# Nanobody design review: the Xanthomonadales 2OG-Fe(II) oxygenase

Target, a 2OG-Fe(II) oxygenase from Xanthomonadales: MGFFYTQIDRYLGEYNARLPMSLPVPTRPLLEDLRIKRYRNDADDRFQPHFDAGDKYANRYMVFLWYLNDVAEGGETEFSDLGIKVQARAGRLLMFPPYWMFQHAGLKPRSNDKYIVSTYMLF

Starting nanobody, numbered sequentially along its chain: QVQLQESGGGLVQPGGSLRLSCAASGSISSIDVVGWYRQAPGKQREPVAISLSPRYPAYAEPVKGRFTISRDNAQNKVYLQMNSLKPEDTAVYYCWLYSRQRRSNSWGQGTQVTVSS

In silico complex, binder last:
């Protein structure tokens, strides 16, 4: 069996292999545009608690967030309702559904600027 | 550890174009992240273009629409096409690779790009 896939398809395959669900998260080729986002440590660059699907974004079904650099102090992605903070480490990929159970905030980076790329898989 | 070598930098007038090339000493895996960073004098090194996979480039806002990252997996090379160059693009440009397997960064030595009339 020849299999060719993108990096995103591979990560979604790994996510589905670990999920105890009757139906896997669907694999689709459609993603939103990607851009590098900067959060400055010398400004109040934070992102308030939110979730990513709703209204005109209702077709989002998976979040992908790459951290592009280490941030030693601050800059965590906080899922306060789940009691989880994810530290920014270069190359780390964070995947989660874009719904209200995964509300999250971007905490202010304190040691240095934070750079990420985020995108959303779409129905 | 993969070694990275940049080329293609130089002096160019505003509005001009340059193409940077980065040769890797070993294979670039499809799950590796590759990209280009730049550092202007007195500033922090910043990412300008990142290839998360061959199909999924990401750009910093100041360069979007002007710069295009690409990679040639067969030749283990990464490119940065820079069009409509501005004096603000003057910096040392570094090739970057994150190896997912090794969980480590590799950097090139840098190539100078100067945009000046």
């Amino acid at each position: 069996m020849g299999f060719f896939y993108t990096q995103i398809d591979r990560y979604l395959g790994e996510y589905n292999a670990r999920l105890p669900m009757s139906l896997p998260v669907p694999t689709r080729p459609l993603l939103e545009d990607l851009r590098i986002k900067r959060y400055r440590n010398d400004a109040d660059d934070r992102f308030q608690p939110h979730f990513d699907a709703g209204d005109k974004y209702a077709n989002r079904y998976m979040v992908f967030l790459w951290y592009l650099n280490d941030v030693a102090e601050g800059g965590e992605t906080e899922f306060s309702d789940l009691g989880i903070k994810v530290q920014a480490r270069a190359g780390r990929l964070l995947m989660f559904p874009p719904y209200w159970m995964f509300q999250h905030a971007g905490l202010k980076p304190r040691s240095n600027d934070k750079y990420i790329v985020s995108t959303y898989m779409l129905f | 550890q993969v070694q990275l070598q940049e080329s293609g930098g130089g002096l160019v007038q505003p509005g001009g174009s340059l193409r940077l090339s980065c040769a890797a000493s070993g294979s670039i895996s499809s799950i590796d992240v590759v990209g280009w960073y730049r550092q202007a004098p007195g500033k922090q090194r910043e990412p300008v273009a990142i290839s998360l996979s061959p199909r999924y480039p990401a750009y910093a806002e100041p360069v979007k629409g002007r710069f295009t990252i690409s990679r040639d997996n067969a030749q283990n090379k990464v490119y940065l096409q820079m069009n409509s160059l501005k004096p603000e693009d003057t910096a040392v440009y570094y090739c970057w690779l994150y190896s997912r397997q090794r969980r480590s960064n590799s950097w090139g030595q840098g190539t100078q790009v100067t945009v000046s009339s």

All structures and outcomes here were predicted rather than measured, and real binding may differ.

## Round 1: Y56R and Y98F

The binder's Tyr56, in CDR2, rested against target Thr6, Leu31 and Leu34, and Tyr98, in CDR3, lay on target Gly91. The double mutant ranked far lower than the starting design and could not be placed reliably on the target. Arginine may have suited the leucines poorly, but neither mutation could be blamed individually.

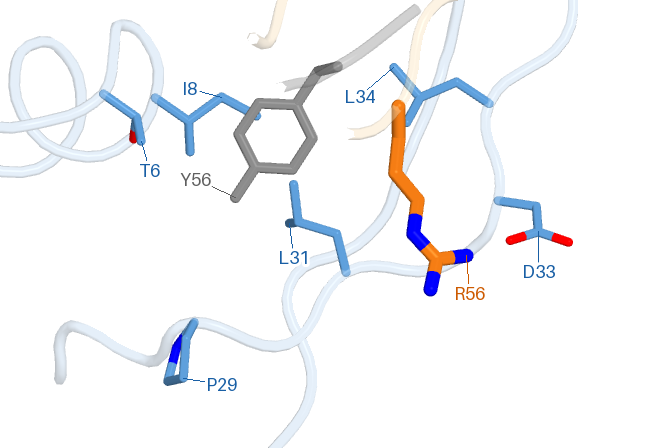
Y56R laid onto the earlier pose, with the old side chain gray, the new one orange, and target residues including Thr6, Leu31 and Leu34 blue. In every panel, a dashed line is a polar contact in that particular model; the text goes by what most predictions agree on, which may be fewer bonds.

## Round 2: S53R and Y98N

Ser53, in CDR2, grazed target Gln7, while Tyr98 covered target Gly91. Predicted affinity fell when both were replaced. No dependable binding geometry emerged to show why.

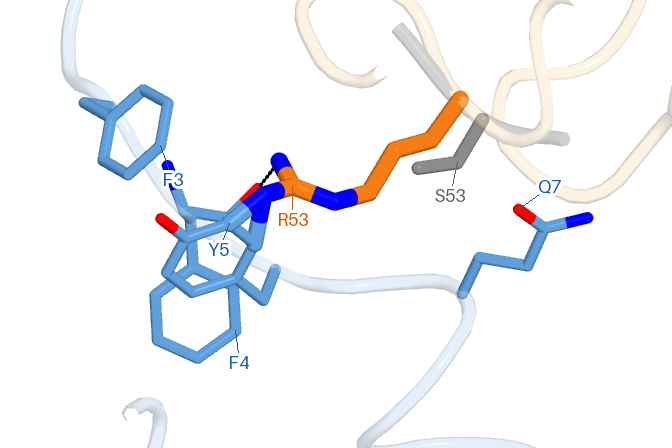
S53R near target Phe3, Phe4, Tyr5 and Gln7.

## Round 3: Y56S and Y59M

In CDR2, Tyr56 contacted target Thr6, Leu31 and Leu34, and Tyr59 shared a backbone-to-backbone hydrogen bond with target Ile36. This variant ranked lower than the start. Its placement was uncertain, so the loss of aromatic surface was only a possible cause.

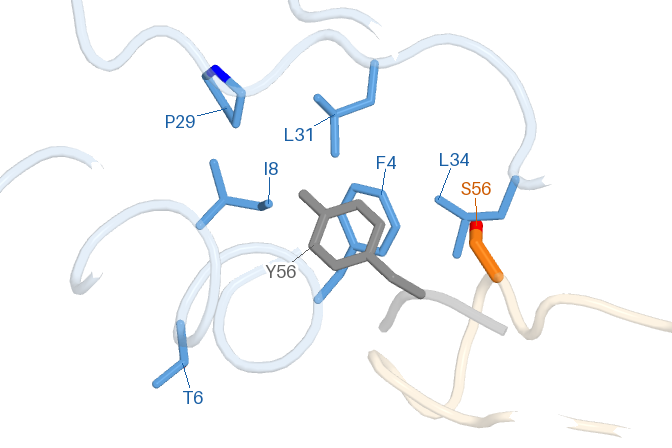
Y56S near target Thr6, Leu31 and Leu34.

## Round 4: S53I

Ser53, lightly touching target Gln7, became isoleucine. The ranking was essentially unchanged, and the starting design remained the current lead. Ile53 reached target Ile8, a hydrophobic contact that brought no evident gain here.

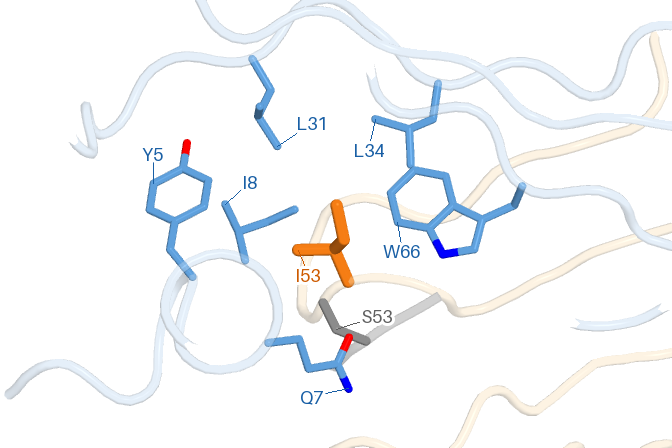
S53I near target Gln7, Ile8 and Trp66.

## Round 5: S99D

Ser99, in CDR3, had no consistent target contact. With aspartate there, predicted affinity held about level, and the mutation was dropped. The new charge found no steady partner, and binder Ala58 lost its contact with target Arg35 at no apparent cost.

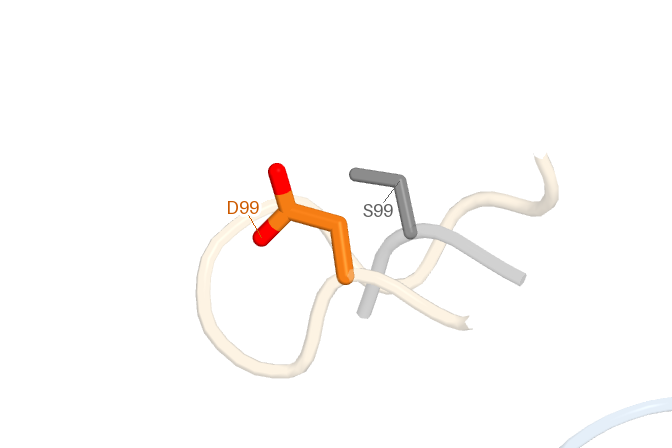
S99D, with no target residue close enough to show.

## Round 6: V33I and P54E

Val33, in CDR1, brushed target Gln7, and Pro54, in CDR2, made no lasting contact. The pair ranked higher and became the current lead.

Ile33 only skimmed target Trp66 and Gly91, and Glu54 had no stable partner, so the contacts did not explain the gain. Removing proline may have let CDR2 settle differently, but neither mutation was tested alone.

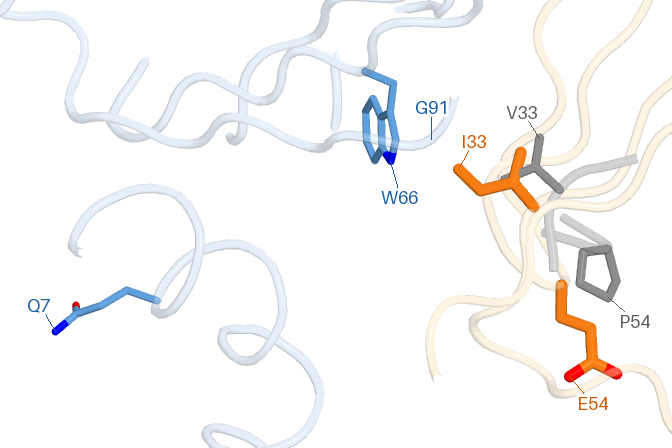
V33I and P54E with target Gln7, Trp66 and Gly91.

## Round 7: S53I

In the current lead, Ser53 had no persistent contact with the target. Predicted affinity rose with isoleucine, and S53I was carried forward.

Ile53 nestled against target Tyr5, Ile8 and Trp66, a nonpolar cluster suited to a branched hydrocarbon side chain. The backbone of binder Ser30 gained a hydrogen bond to target Gln7, and binder Arg100 traded a hydrogen bond to the target's Gly91 backbone for a salt bridge with its Glu14. Since S53I had been neutral in round 4, its benefit apparently depended on V33I, P54E or both.

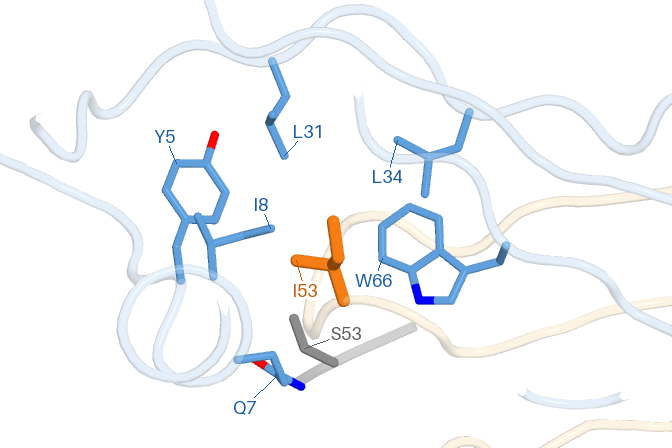
S53I among target Tyr5, Ile8, Leu34 and Trp66.

## Round 8: I33T and Y98T

Binder Ile33 made slight contact with target Trp66 and Gly91, and Tyr98 sat on that same glycine. The two threonines were expected to give a weaker binder. Thr33 held no regular contact and Thr98 scarcely reached Gly91, suggesting that one or both were too small for this surface.

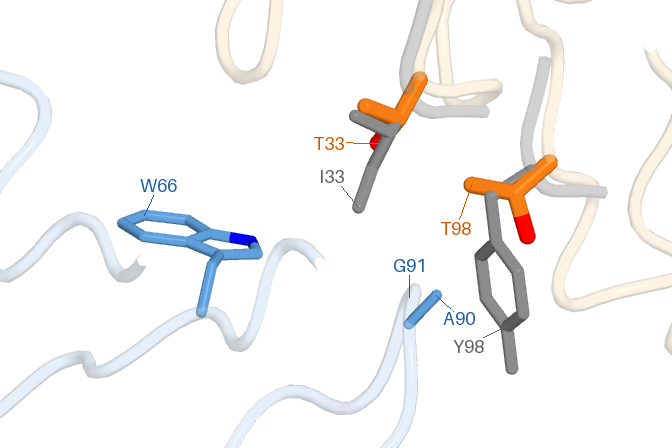
I33T and Y98T with target Trp66, Ala90 and Gly91.

## Round 9: R55Q

Arg55, in CDR2, leaned on target Phe3. Glutamine ranked about level with the current lead and was not kept. It lay against target Phe4 instead, so the positive charge seemed dispensable.

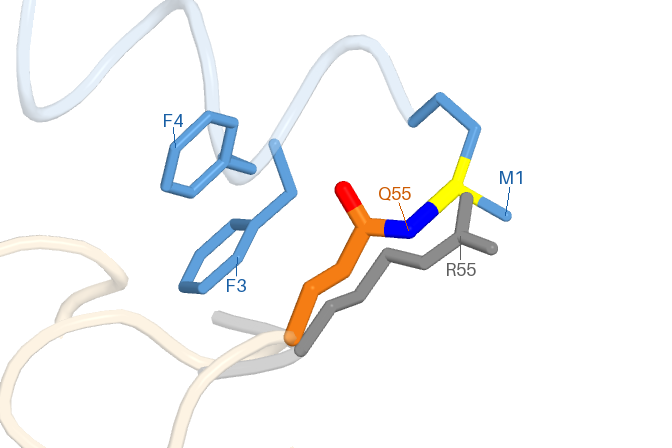
R55Q beside target Met1, Phe3 and Phe4.

## Round 10: I31Y

Ile31, in CDR1, pressed against target Arg10. The tyrosine variant was expected to be a stronger binder and took over as the current lead.

Tyr31 itself made no steady contact. Its neighbor Asp32, however, gained a salt bridge with target Arg10, a hydrogen bond to target Tyr11 and a backbone hydrogen bond to target Gln7, while binder Ser30 lost its bond to Gln7. The benefit was probably indirect, with CDR1 shifting to present an existing acidic residue to the target's arginine.

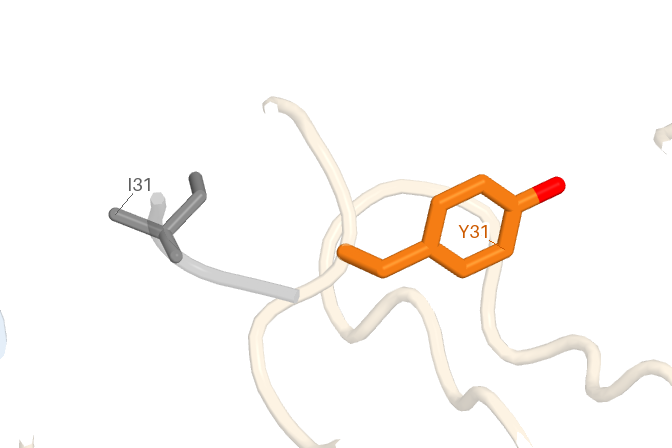
I31Y with the old binder laid onto the new pose and no target residue near enough to draw.

## Round 11: Y98Q

Binder Tyr98, lying over target Gly91, was mutated alone. Predicted affinity fell.

Gln98 kept that contact and added a hydrogen bond to the target's Leu68 backbone. Binder Ile33 gained contact with target Trp66, and binder Ile50 moved from target Leu68 to Ile36 and Val117. However, the backbones of binder Asp32 and Leu52 lost their bonds to target Gln7. The broad tyrosine ring may have seated the binder in a way that flexible glutamine could not.

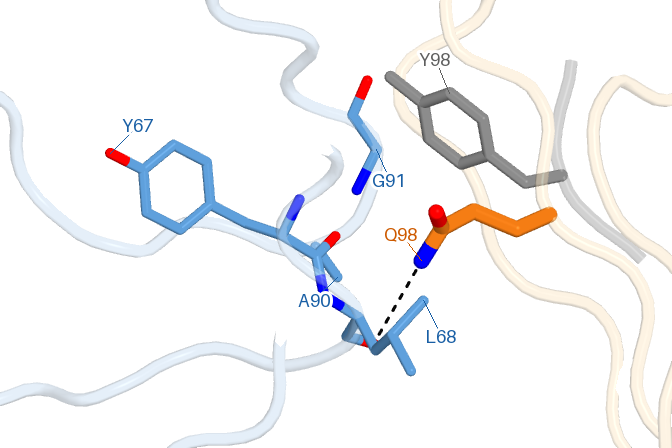
Y98Q with target Tyr67, Leu68, Ala90 and Gly91.

## Round 12: P57I

Pro57, in CDR2, just reached target Leu34. The mutant ranked below the current lead.

Ile57 touched Leu34 just as faintly. Binder Ile50 gained contact with target Ile36, but Ile53 left target Trp66, and the Glu54 backbone lost a hydrogen bond to target Gln7. Proline's rigidity may have helped hold CDR2 in position.

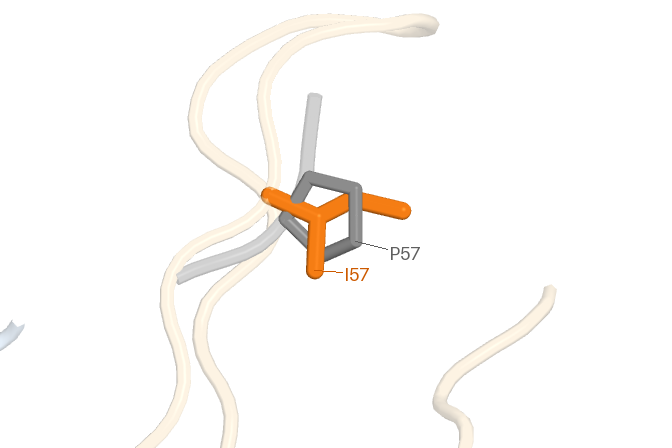
P57I, with no target residue within drawing distance.

## Round 13: I50V and I53G

In CDR2, Ile50 met target Leu68, and Ile53 fitted against target Tyr5, Ile8, Leu34 and Trp66. Shrinking both made predicted affinity fall.

Val50 contacted target Leu68 and Ile36, whereas Gly53 merely grazed target Gln7. Binder Asp32 and Glu54 lost their backbone bonds to Gln7, and Asp32 its salt bridge with target Arg10. Emptying the hydrophobic patch at position 53 seemed the likelier cause, though it was not isolated.

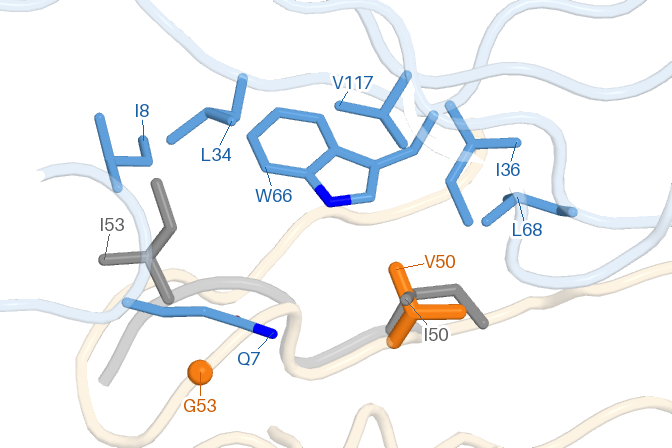
I50V and I53G with target Gln7, Ile8, Ile36, Trp66 and Leu68.

## Round 14: P57I and Y98F

Binder Pro57 lightly touched target Leu34, and Tyr98 rested on target Gly91. The combination ranked lower.

Both replacements kept those contacts, and binder Ile50 again reached target Ile36, but Asp32 and Glu54 lost their backbone bonds to target Gln7. Because P57I had ranked lower alone, the value of the tyrosine hydroxyl remained unresolved.

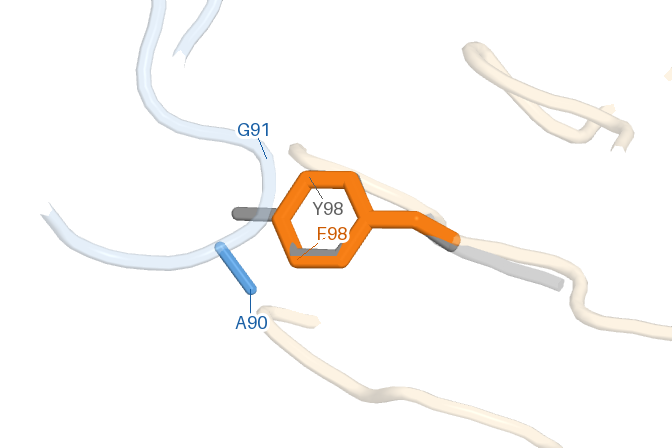
Y98F beside target Ala90 and Gly91.

## Round 15: R100Q

Arg100, in CDR3, lay against target Tyr11 and formed a salt bridge with target Glu14, but also sat near the target's positively charged Arg10. Predicted affinity stayed about the same with glutamine, and arginine was retained.

Gln100 only brushed target Gly91 and Leu93. Binder Ile50 picked up target Ile36, while Leu52 lost its backbone bond to target Gln7. Relief of charge repulsion may have offset the lost contacts.

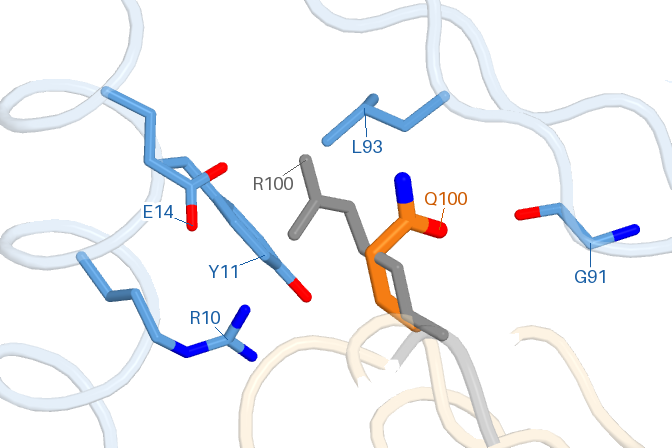
R100Q with target Arg10, Tyr11, Glu14, Gly91 and Leu93.

## Round 16: L52Y

Leu52, in CDR2, sat among target Leu34, Trp66 and Val117, its backbone hydrogen-bonded to target Gln7. The tyrosine variant was expected to be a much weaker binder. No trustworthy complex was predicted, possibly because the larger, more polar side chain could not fit this hydrophobic site.

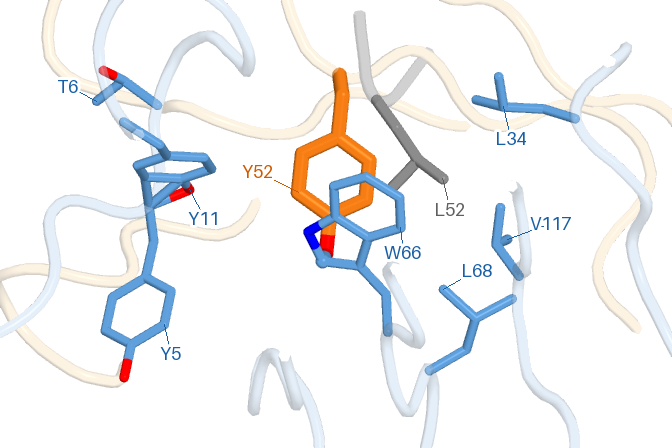
L52Y among target Leu34, Trp66, Leu68 and Val117.

## Final design: I31Y, V33I, S53I and P54E

The lead from round 10 was the best overall. It ranked far higher than the start, with moderate confidence in its predicted interface.

Final sequence: QVQLQESGGGLVQPGGSLRLSCAASGSISSYDIVGWYRQAPGKQREPVAISLIERYPAYAEPVKGRFTISRDNAQNKVYLQMNSLKPEDTAVYYCWLYSRQRRSNSWGQGTQVTVSS

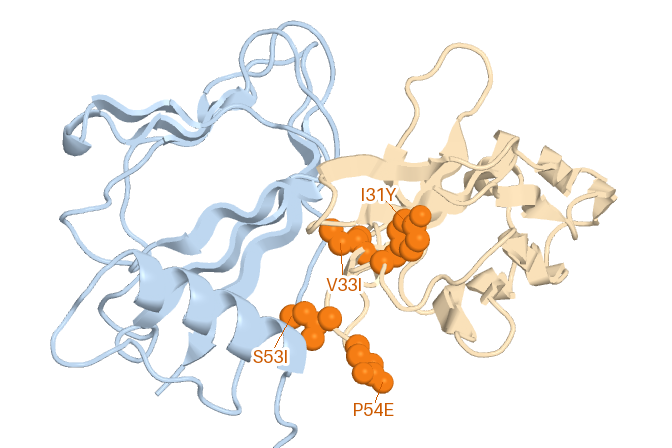
The final complex, with the target pale blue, the binder pale orange, and the I31Y, V33I, S53I and P54E side chains as orange spheres.

## What the predictions favored

The predictions favored aliphatic side chains in CDR2, with Leu52 against target Leu34, Trp66 and Val117, and Ile53 extending to target Tyr5 and Ile8. Ile53 helped only once Ile33 and Glu54 were present. They also favored an acidic Asp32 facing target Arg10 and Tyr11, an arrangement that appeared with Tyr31, and backbone hydrogen bonds from Asp32 and Glu54 to target Gln7.

Tyrosine remained the preferred residue at binder position 98, over target Gly91, as did proline at 57. Framework residues Tyr37, Gln44, Glu46 and Pro47 together contacted target Ile36, Leu68, Asp113 and Tyr115, but were never varied. The single substitutions tried at binder positions 55, 99 and 100 made little difference.

The predictions argued against tyrosine at binder position 52 most clearly, and also against isoleucine at 57 and glutamine at 98. Replacing Tyr56, or putting glycine or arginine at 53, also looked unfavorable, although that evidence came only from paired mutations.